# Substitutions in a minibinder against holo-[acyl-carrier-protein] synthase

The surface that this binder covered on bacterial holo-[acyl-carrier-protein] synthase combined a hydrophobic patch among helices, a helical edge rich in arginine and lysine, and a loop bearing a tryptophan. All structures and binding outcomes described here were computed, and none was measured.

Target sequence: MIIGIGTDIIEIERVQRSLDKGDKFQNLVYHPDEIKICENNSNTVSSYSGRFAAKEAFLKALGTGWSGNMKISEIIIKNDSKGKPYIEVEGEVRNIVNQMDVRNIHLSISHSKMYATAFVILEK

Starting binder, 66 residues: MSLRELAERILRSPPSFSDALEFAERLLDEGYEELWVQFLDAMQGSNIEEMKEIARAVLEILKEEE

Predicted structure:
């Protein structure tokens, strides 16, 4: 049963401006493992932008407000052996996912030259 | 949405994470780098009251610039 749907679209240039001002934005938003992956990508800002859109789509799909100890970096975009992106959750985000009885998290990310977009479905 | 409207949104209720990020990015874009740093630190600590204090400070600055 689908219990949440979220989508987001972001200008890659907007993400670039945030990253250009130092490390605080990236350390707030991204898990260290994600930072390592993005920094080794030839399209670094596009990689960060797709992950940002995915995290925002996920939060919209949850439909919850900001709860105490939740951190956006606990929403972790990884890739399987075929390069397909998927979401893992940690910490307080995992607790919320379990409380909602979410069984499956579906993710799709697309890029154009100027935009990144993501779509998330939460299924119980 | 204007910086004023974003600040007011922070004050009306516990902000969503998306609202807080939008406000933070607008602070940087409009040259409020010291407040942007303070706001990211408040976000990192999930300190809603500090986020609201920063939003109030922004509104006071904007009143002076009218």
């Amino acid at each position: 049963m689908i219990i949440g749907i979220g989508t987001d679209i972001i200008e890659i240039e907007r993400v670039q401006r945030s990253l250009d001002k130092g490390d605080k934005f990236q350390n707030l938003v991204y898990h260290p493992d994600e930072i390592k992956i993005c920094e080794n990508n030839s399209n670094t800002v596009s990689s960060y932008s797709g992950r940002f859109a995915a995290k925002e789509a996920f939060l919209k799909a949850l439909g919850t407000g900001w709860s105490g100890n939740m951190k956006i970096s606990e929403i972790i975009i990884k890739n399987d052996s075929k390069g397909k992106p998927y979401i893992e959750v940690e910490g307080e985000v995992r607790n919320i996912v379990n409380q909602m009885d979410v069984r499956n998290i579906h993710l799709s990310i697309s890029h154009s030259k100027m935009y990144a977009t993501a779509f998330v479905i939460l299924e119980k | 949405m204007s910086l004023r409207e974003l600040a007011e949104r922070i004050l009306r209720s516990p902000p969503s994470f998306s609202d807080a990020l939008e406000f933070a990015e607008r602070l940087l874009d409009e040259g409020y780098e010291e407040l942007w740093v303070q706001f990211l630190d408040a976000m990192q600590g999930s300190n809603i009251e500090e986020m609201k204090e920063i939003a109030r400070a922004v509104l006071e600055i904007l009143k002076e610039e009218e």

The binder initially met this surface with its second, third and fourth helices. Each mutant was made from the incumbent, the best design so far, and compared with it.

## V37Q + S46Y

V37Q + S46Y left predicted affinity about the same, and the starting design remained the incumbent. Binder Gln37 lay against target Lys24 as valine had. Binder Tyr46 rested on target Trp66, whose loop serine had only grazed, but this aromatic contact brought no evident net benefit.

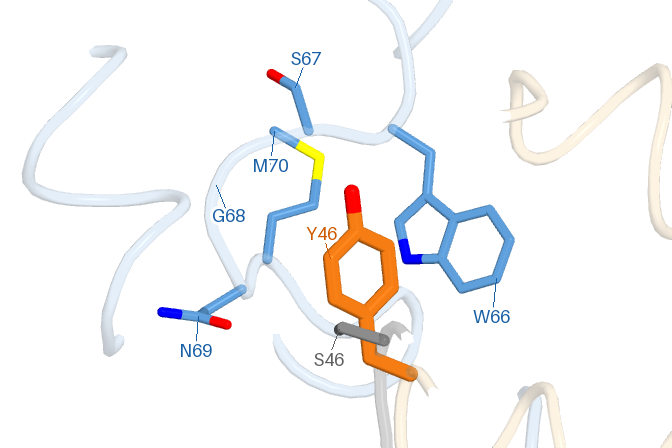
S46Y beside target Trp66 and its loop, with the old side chain gray, the new one orange and target residues blue. The close-ups each come from a single predicted structure, whose polar contacts are dashed; the text goes by what most predictions agree on, which may be fewer bonds.

## S18M + E22D + S46P

Predicted affinity rose sharply with S18M + E22D + S46P, which became the incumbent. Binder Met18 exchanged serine's hydrogen bond to target Glu56 for packing against target Arg14 and Phe52. Binder Asp22 formed a salt bridge with that arginine, which glutamate had scarcely touched. Binder Pro46 settled against target Trp66, Asn69 and Met70. Hydrophobic burial, charge pairing and a stiffer loop could each have contributed.

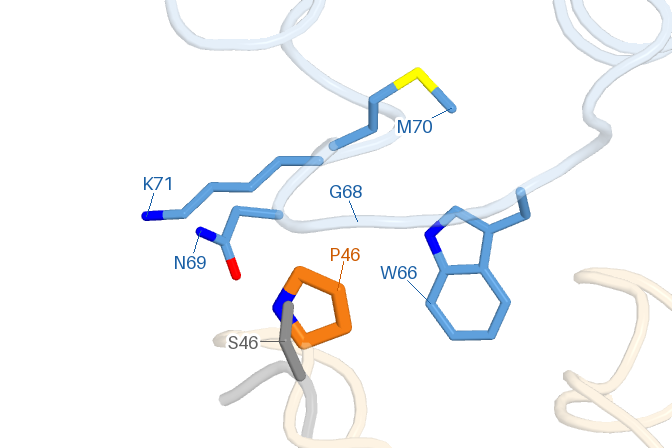
S46P with target Trp66, Asn69, Met70 and Lys71.

## F17M + M51G

F17M + M51G was predicted to impair binding severely and was discarded. Binder Phe17 had filled a hydrophobic pocket of target Leu28, Val29, Phe52, Trp66 and Ile72. Methionine kept Phe52 and Ile72 but shifted toward target Lys55, Glu56 and Leu59. Binder Gly51 lost methionine's contact with target Trp66 and may also have loosened its own helix.

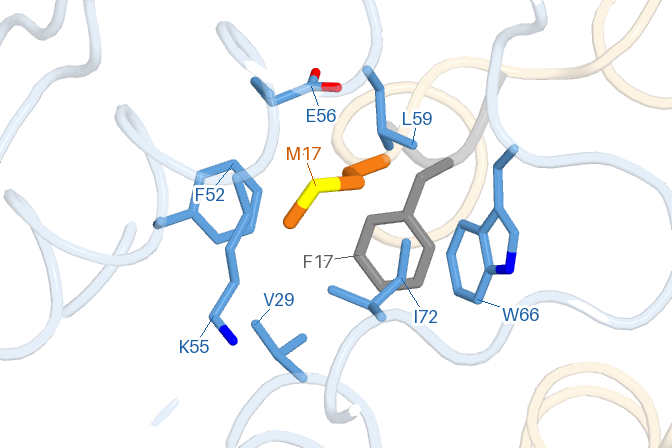
F17M among target Phe52, Glu56, Trp66 and Ile72.

## F17W + L40G

With F17W + L40G, predicted affinity fell steeply, so the incumbent stood. Binder Trp17 retained most of the pocket contacts but lost target Phe52, while binder Gly40 gave up nearly all of leucine's contact with target Lys24. The larger ring may have fitted poorly, or glycine may have weakened the third helix and its packing.

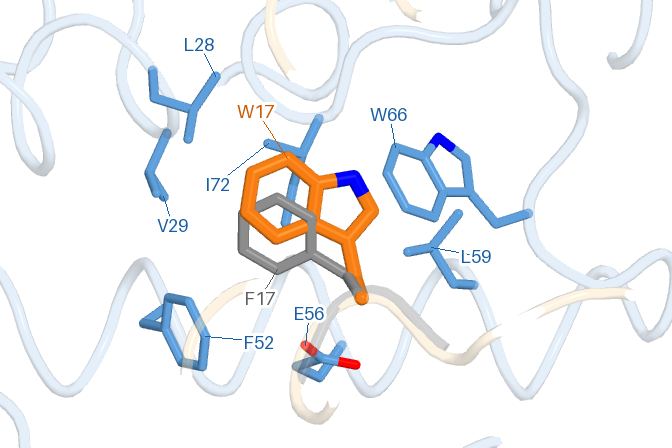
F17W among target Leu28, Val29, Phe52 and Trp66.

## L40I + G45T

L40I + G45T was predicted to improve binding, and both substitutions were carried forward. Their own contacts explained little: binder Ile40 met target Lys24 as leucine had, and binder Thr45 only brushed target Lys71. Nearby, binder Gln44 gained a hydrogen bond to the backbone of target Asn27, and binder Pro46 left target Trp66, suggesting a small adjustment at the end of the third helix.

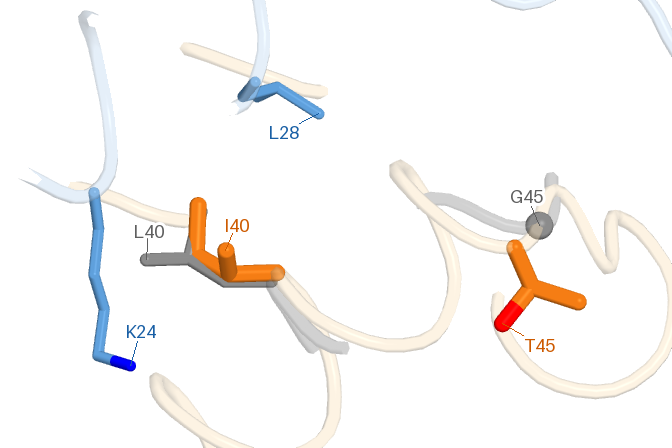
L40I + G45T with target Lys24 and Leu28.

## F17M + Q44L

Predicted affinity fell far below the incumbent's with F17M + Q44L. Binder Met17 again abandoned target Leu28, Val29 and Trp66. Binder Leu44 still touched target Leu28, but its hydrocarbon side chain could not supply glutamine's hydrogen bond. The repeated shift cast suspicion on methionine at binder position 17, although it was never tested alone.

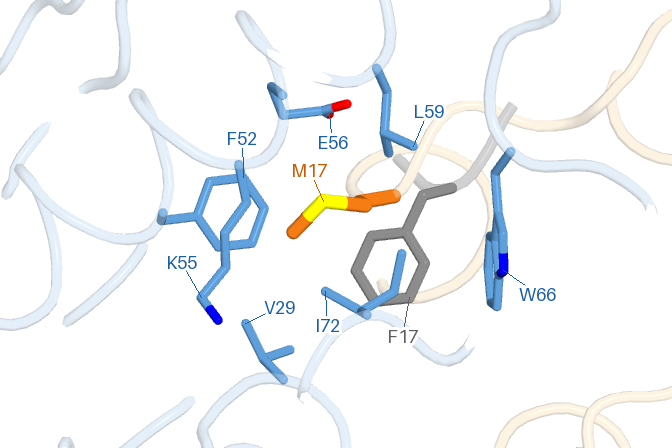
F17M with target Val29, Lys55, Glu56 and Trp66.

## E25N + P46I

E25N + P46I was predicted to impair binding greatly and was dropped. Neutral Asn25 on the binder kept the hydrogen bond to target Ser18 but lost glutamate's salt bridge to target Arg14. Binder Ile46 retained target Asn69 and traded Lys71 for Met70, and binder Gln44 lost its hydrogen bond. Removing the charge and removing proline's backbone constraint were both plausible costs.

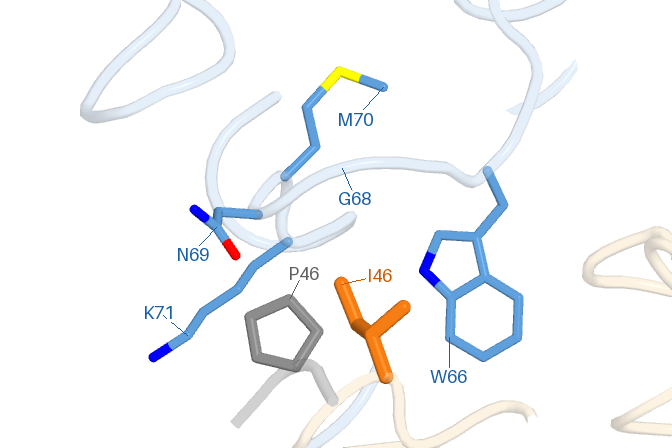
P46I beside target Asn69, Met70 and Lys71.

## Q44E + L62I

Predicted affinity held roughly steady with Q44E + L62I, and the incumbent stayed. Binder Glu44 remained against target Leu28 but, lacking an amide donor, lost the bond to the backbone of target Asn27. Binder position 62 had no stable target contact before or after. That hydrogen bond therefore seemed dispensable here.

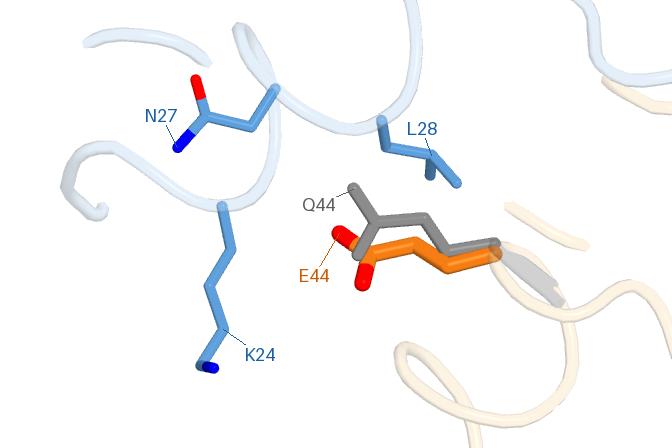
Q44E beside target Lys24, Asn27 and Leu28.

## P14M + D22W

P14M + D22W brought a large fall in predicted affinity and was not kept. Binder Trp22 lay against target Ile10 and Arg14 in place of aspartate's salt bridge, and binder Met18 lost its contact with that arginine. Binder position 14 remained marginal to the interface. Bulk probably replaced charge poorly, though losing proline could also have altered the binder's loop.

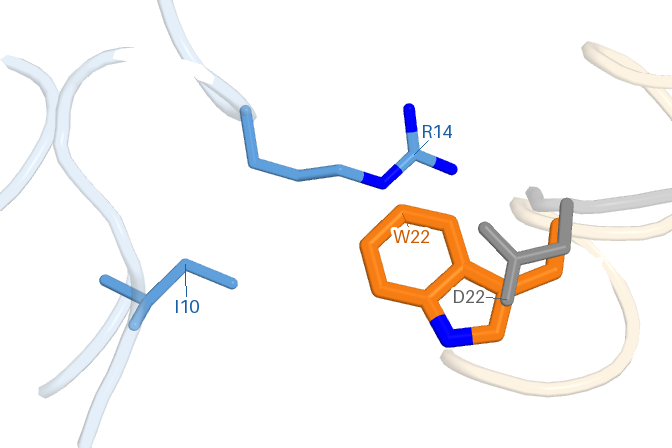
D22W with target Ile10 and Arg14.

## A20V + P46E

A20V + P46E was predicted to impair binding heavily, leaving the incumbent in place. The mutant could not be positioned reliably on the target, so its contacts offered no explanation. Previously, binder Ala20 had touched target Trp66, and binder Pro46 had met target Asn69 and Lys71. Crowding by valine or a looser loop remained conjecture.

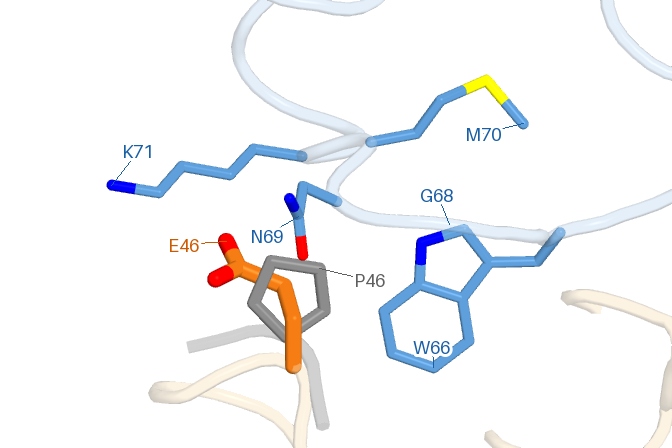
P46E with target Trp66, Asn69 and Lys71.

## L21K + E25L

Predicted affinity fell sharply for L21K + E25L, which was set aside. Binder Leu21 had contacted target Phe25 and Phe52; lysine lost Phe25 and reached target Glu56, bringing charge into a largely hydrophobic site. Binder Leu25 touched target Arg14 but could form neither the salt bridge to it nor the hydrogen bond to target Ser18. Both substitutions appeared chemically mismatched.

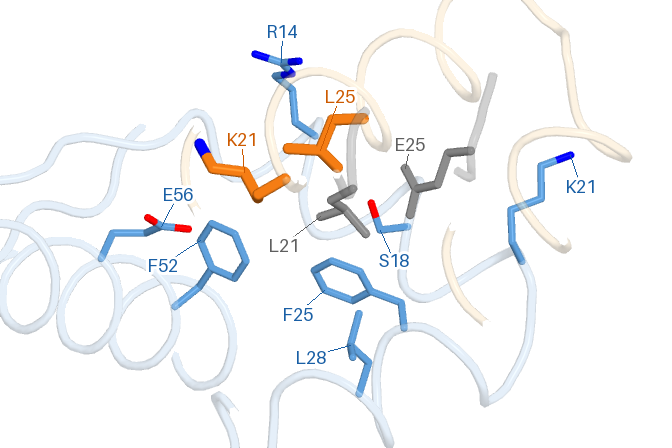
L21K + E25L with target Arg14, Ser18, Phe25 and Phe52.

## F17L + E25R + V37L

The mutant F17L + E25R + V37L was predicted to impair binding severely and went no further. Binder Leu17 no longer reached target Leu28 or Val29. Binder Arg25 lost the salt bridge to target Arg14 and sat near target Arg17, where like charges probably repelled. Binder Leu37, like valine, only skimmed target Lys24, making it the least likely cause.

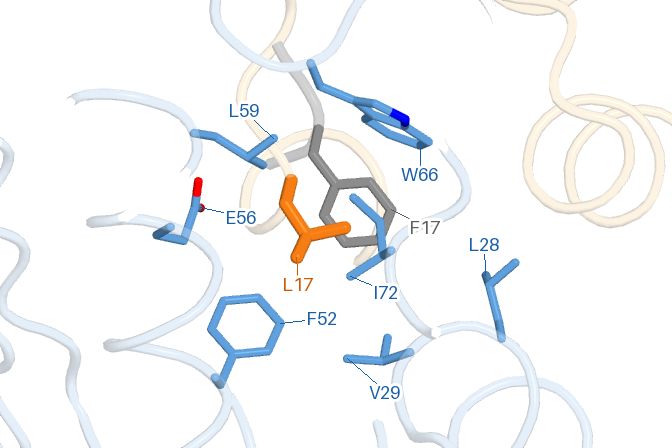
F17L among target Leu28, Val29, Phe52 and Trp66.

## I40M + M51Q

Predicted affinity rose with I40M + M51Q, making this mutant the incumbent. Binder Met40 kept the contact with target Lys24 and extended to target Leu28. Binder Gln51 exchanged packing against target Trp66 for a hydrogen bond to the backbone of target Gly68. Binder Pro14 and Pro15 also met target Ser67, with Pro15 forming a backbone hydrogen bond. Longer reach and a better fit to the target loop may both have helped.

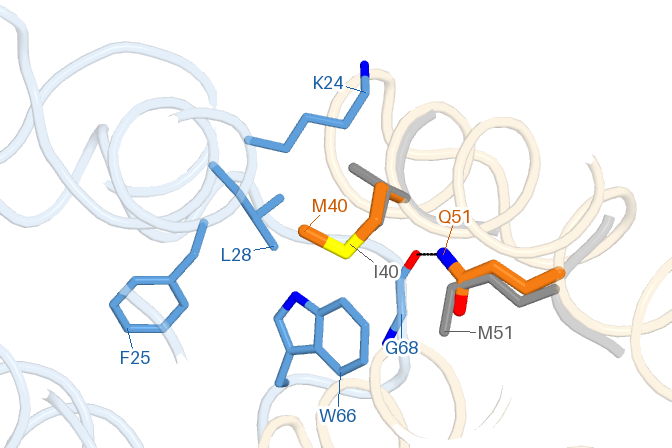
I40M + M51Q with target Lys24, Leu28, Trp66 and Gly68.

## L21F + I48V

L21F + I48V was predicted to impair binding and was not retained. Binder Phe21 kept target Phe25 and Phe52 and added Arg14, whereas the shorter binder Val48 lost target Gly68. Binder Pro14 and Pro15 also parted from target Ser67. A weaker hold on the target loop may have outweighed anything the ring added.

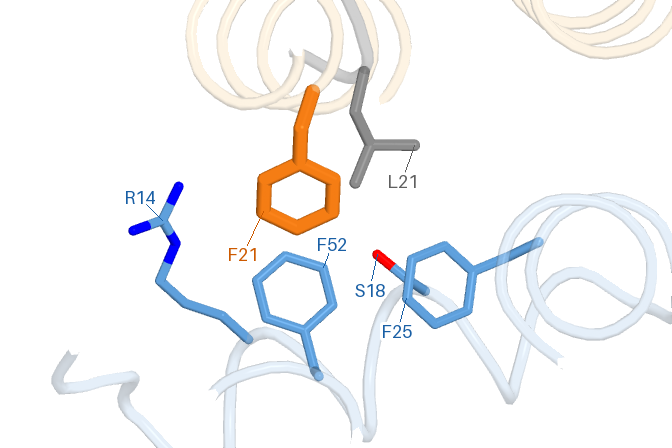
L21F beside target Arg14, Phe25 and Phe52.

## E25D + L28H

E25D + L28H made little difference to predicted affinity, so the incumbent remained. Binder Asp25 preserved the salt bridge to target Arg14 and the hydrogen bond to target Ser18, and binder His28 took over leucine's contact with target Lys21. At binder position 25, charge apparently mattered more than length.

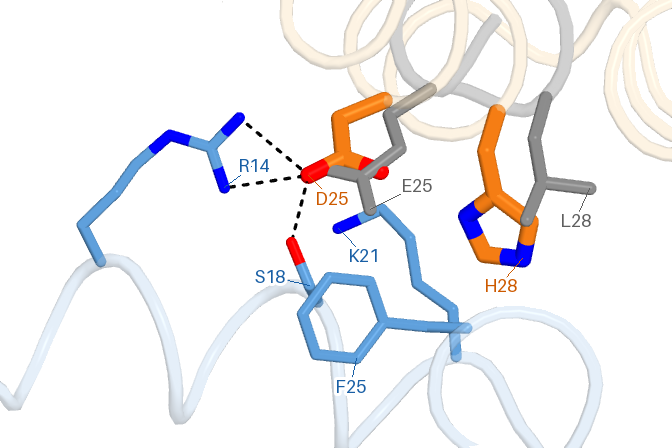
E25D + L28H with target Arg14, Ser18 and Lys21.

## D19Q + E25D

Predicted affinity was essentially unchanged by D19Q + E25D, which was not adopted. Binder position 19 stayed clear of the target, and binder Asp25 again reproduced glutamate's polar bonds. The contacts with target Ser67 disappeared, as in the preceding mutant, suggesting that losing them need not be costly.

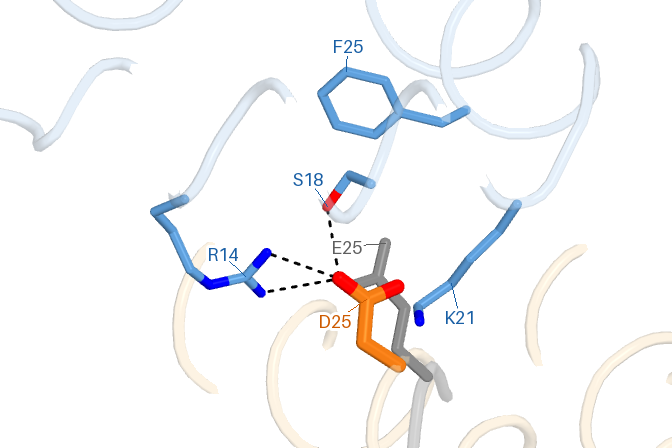
E25D beside target Arg14, Ser18 and Lys21.

## P15T + L21H

With P15T + L21H, predicted affinity fell a long way, and the incumbent was kept. Binder His21 touched target Phe25 but lost Phe52, perhaps because a polar ring suited this site less well than leucine. Binder Thr15 lost proline's packing, and its backbone hydrogen bond moved from target Ser67 to Trp66. Either substitution could have been responsible.

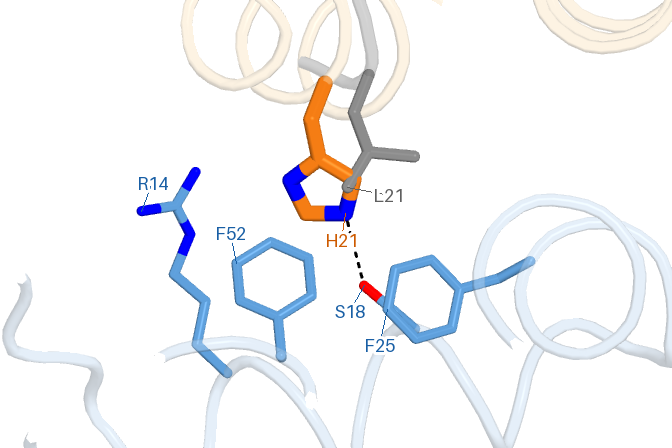
L21H beside target Arg14, Phe25 and Phe52.

## V37A + E65D

V37A + E65D was predicted to leave binding much as it was and did not replace the incumbent. Binder Ala37 largely withdrew from target Lys24, and binder position 65 made no lasting target contact with either acid. As with the earlier glutamine, binder position 37 appeared tolerant.

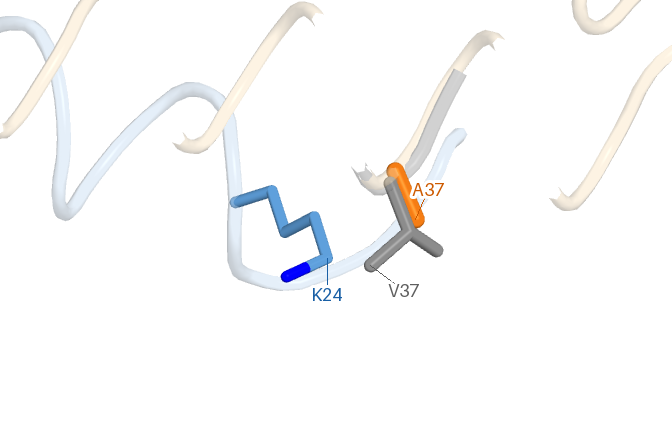
V37A beside target Lys24.

## M43F + Q44H

M43F + Q44H was predicted to impair binding strongly and was discarded. Binder Met43 had spanned target Leu28 and Trp66, but the more rigid phenylalanine met only Trp66. Binder His44 kept target Leu28 without bonding to target Asn27, and the target Ser67 contacts vanished. Since those last losses had been tolerated before, poor accommodation of one or both rings seemed the likelier cause.

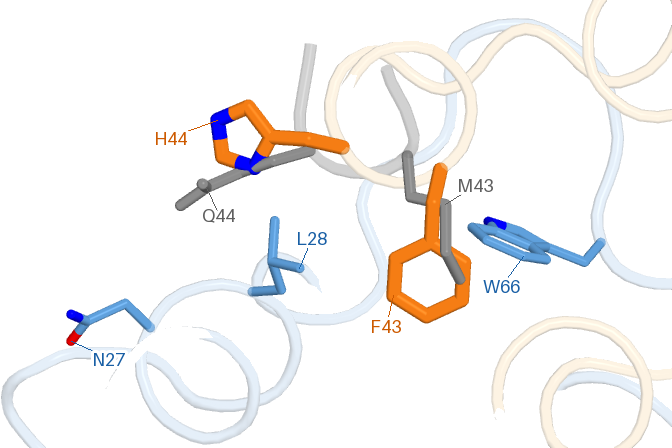
M43F + Q44H with target Asn27, Leu28 and Trp66.

## The final design: S18M + E22D + L40M + G45T + S46P + M51Q

The best design was the incumbent established by I40M + M51Q. Its predicted affinity had risen far above that of the start, and its interface was modelled with confidence.

Final sequence: MSLRELAERILRSPPSFMDALDFAERLLDEGYEELWVQFMDAMQTPNIEEQKEIARAVLEILKEEE

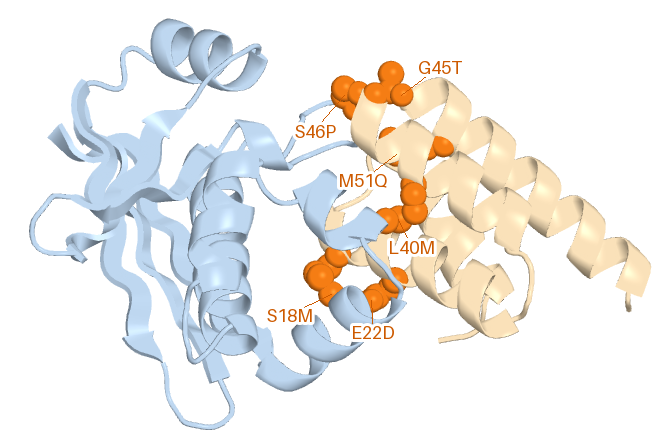
The final complex, with the target pale blue, the binder pale orange and side chains differing from the start as orange spheres.

## What this target wanted from a binder

At the center, the predictions favored well-fitted hydrophobic side chains. Binder Phe17 filled the pocket of target Leu28, Val29, Phe52, Trp66 and Ile72, while binder Met18 and Leu21 covered target Phe52. Flexible binder Met40 and Met43 reached target Leu28, and small binder Ala20 sat against target Trp66.

Along the basic edge, they favored acids facing target Arg14: aspartate at binder position 22, and either glutamate or aspartate at 25. Against the target loop, the preferred combination included binder Pro46, Ile48 and Gln51, the last bonding to the backbone of target Gly68. Binder position 37 accepted alanine or glutamine, and position 44 accepted glutamate.

The predictions disfavored mutants that replaced binder Phe17 or Pro46, removed either acid facing target Arg14, put polar or charged residues at binder position 21, introduced glycine at helical contacts, or placed rings at binder positions 43 and 44. Because substitutions always came in groups, each preference for a single position remained an inference.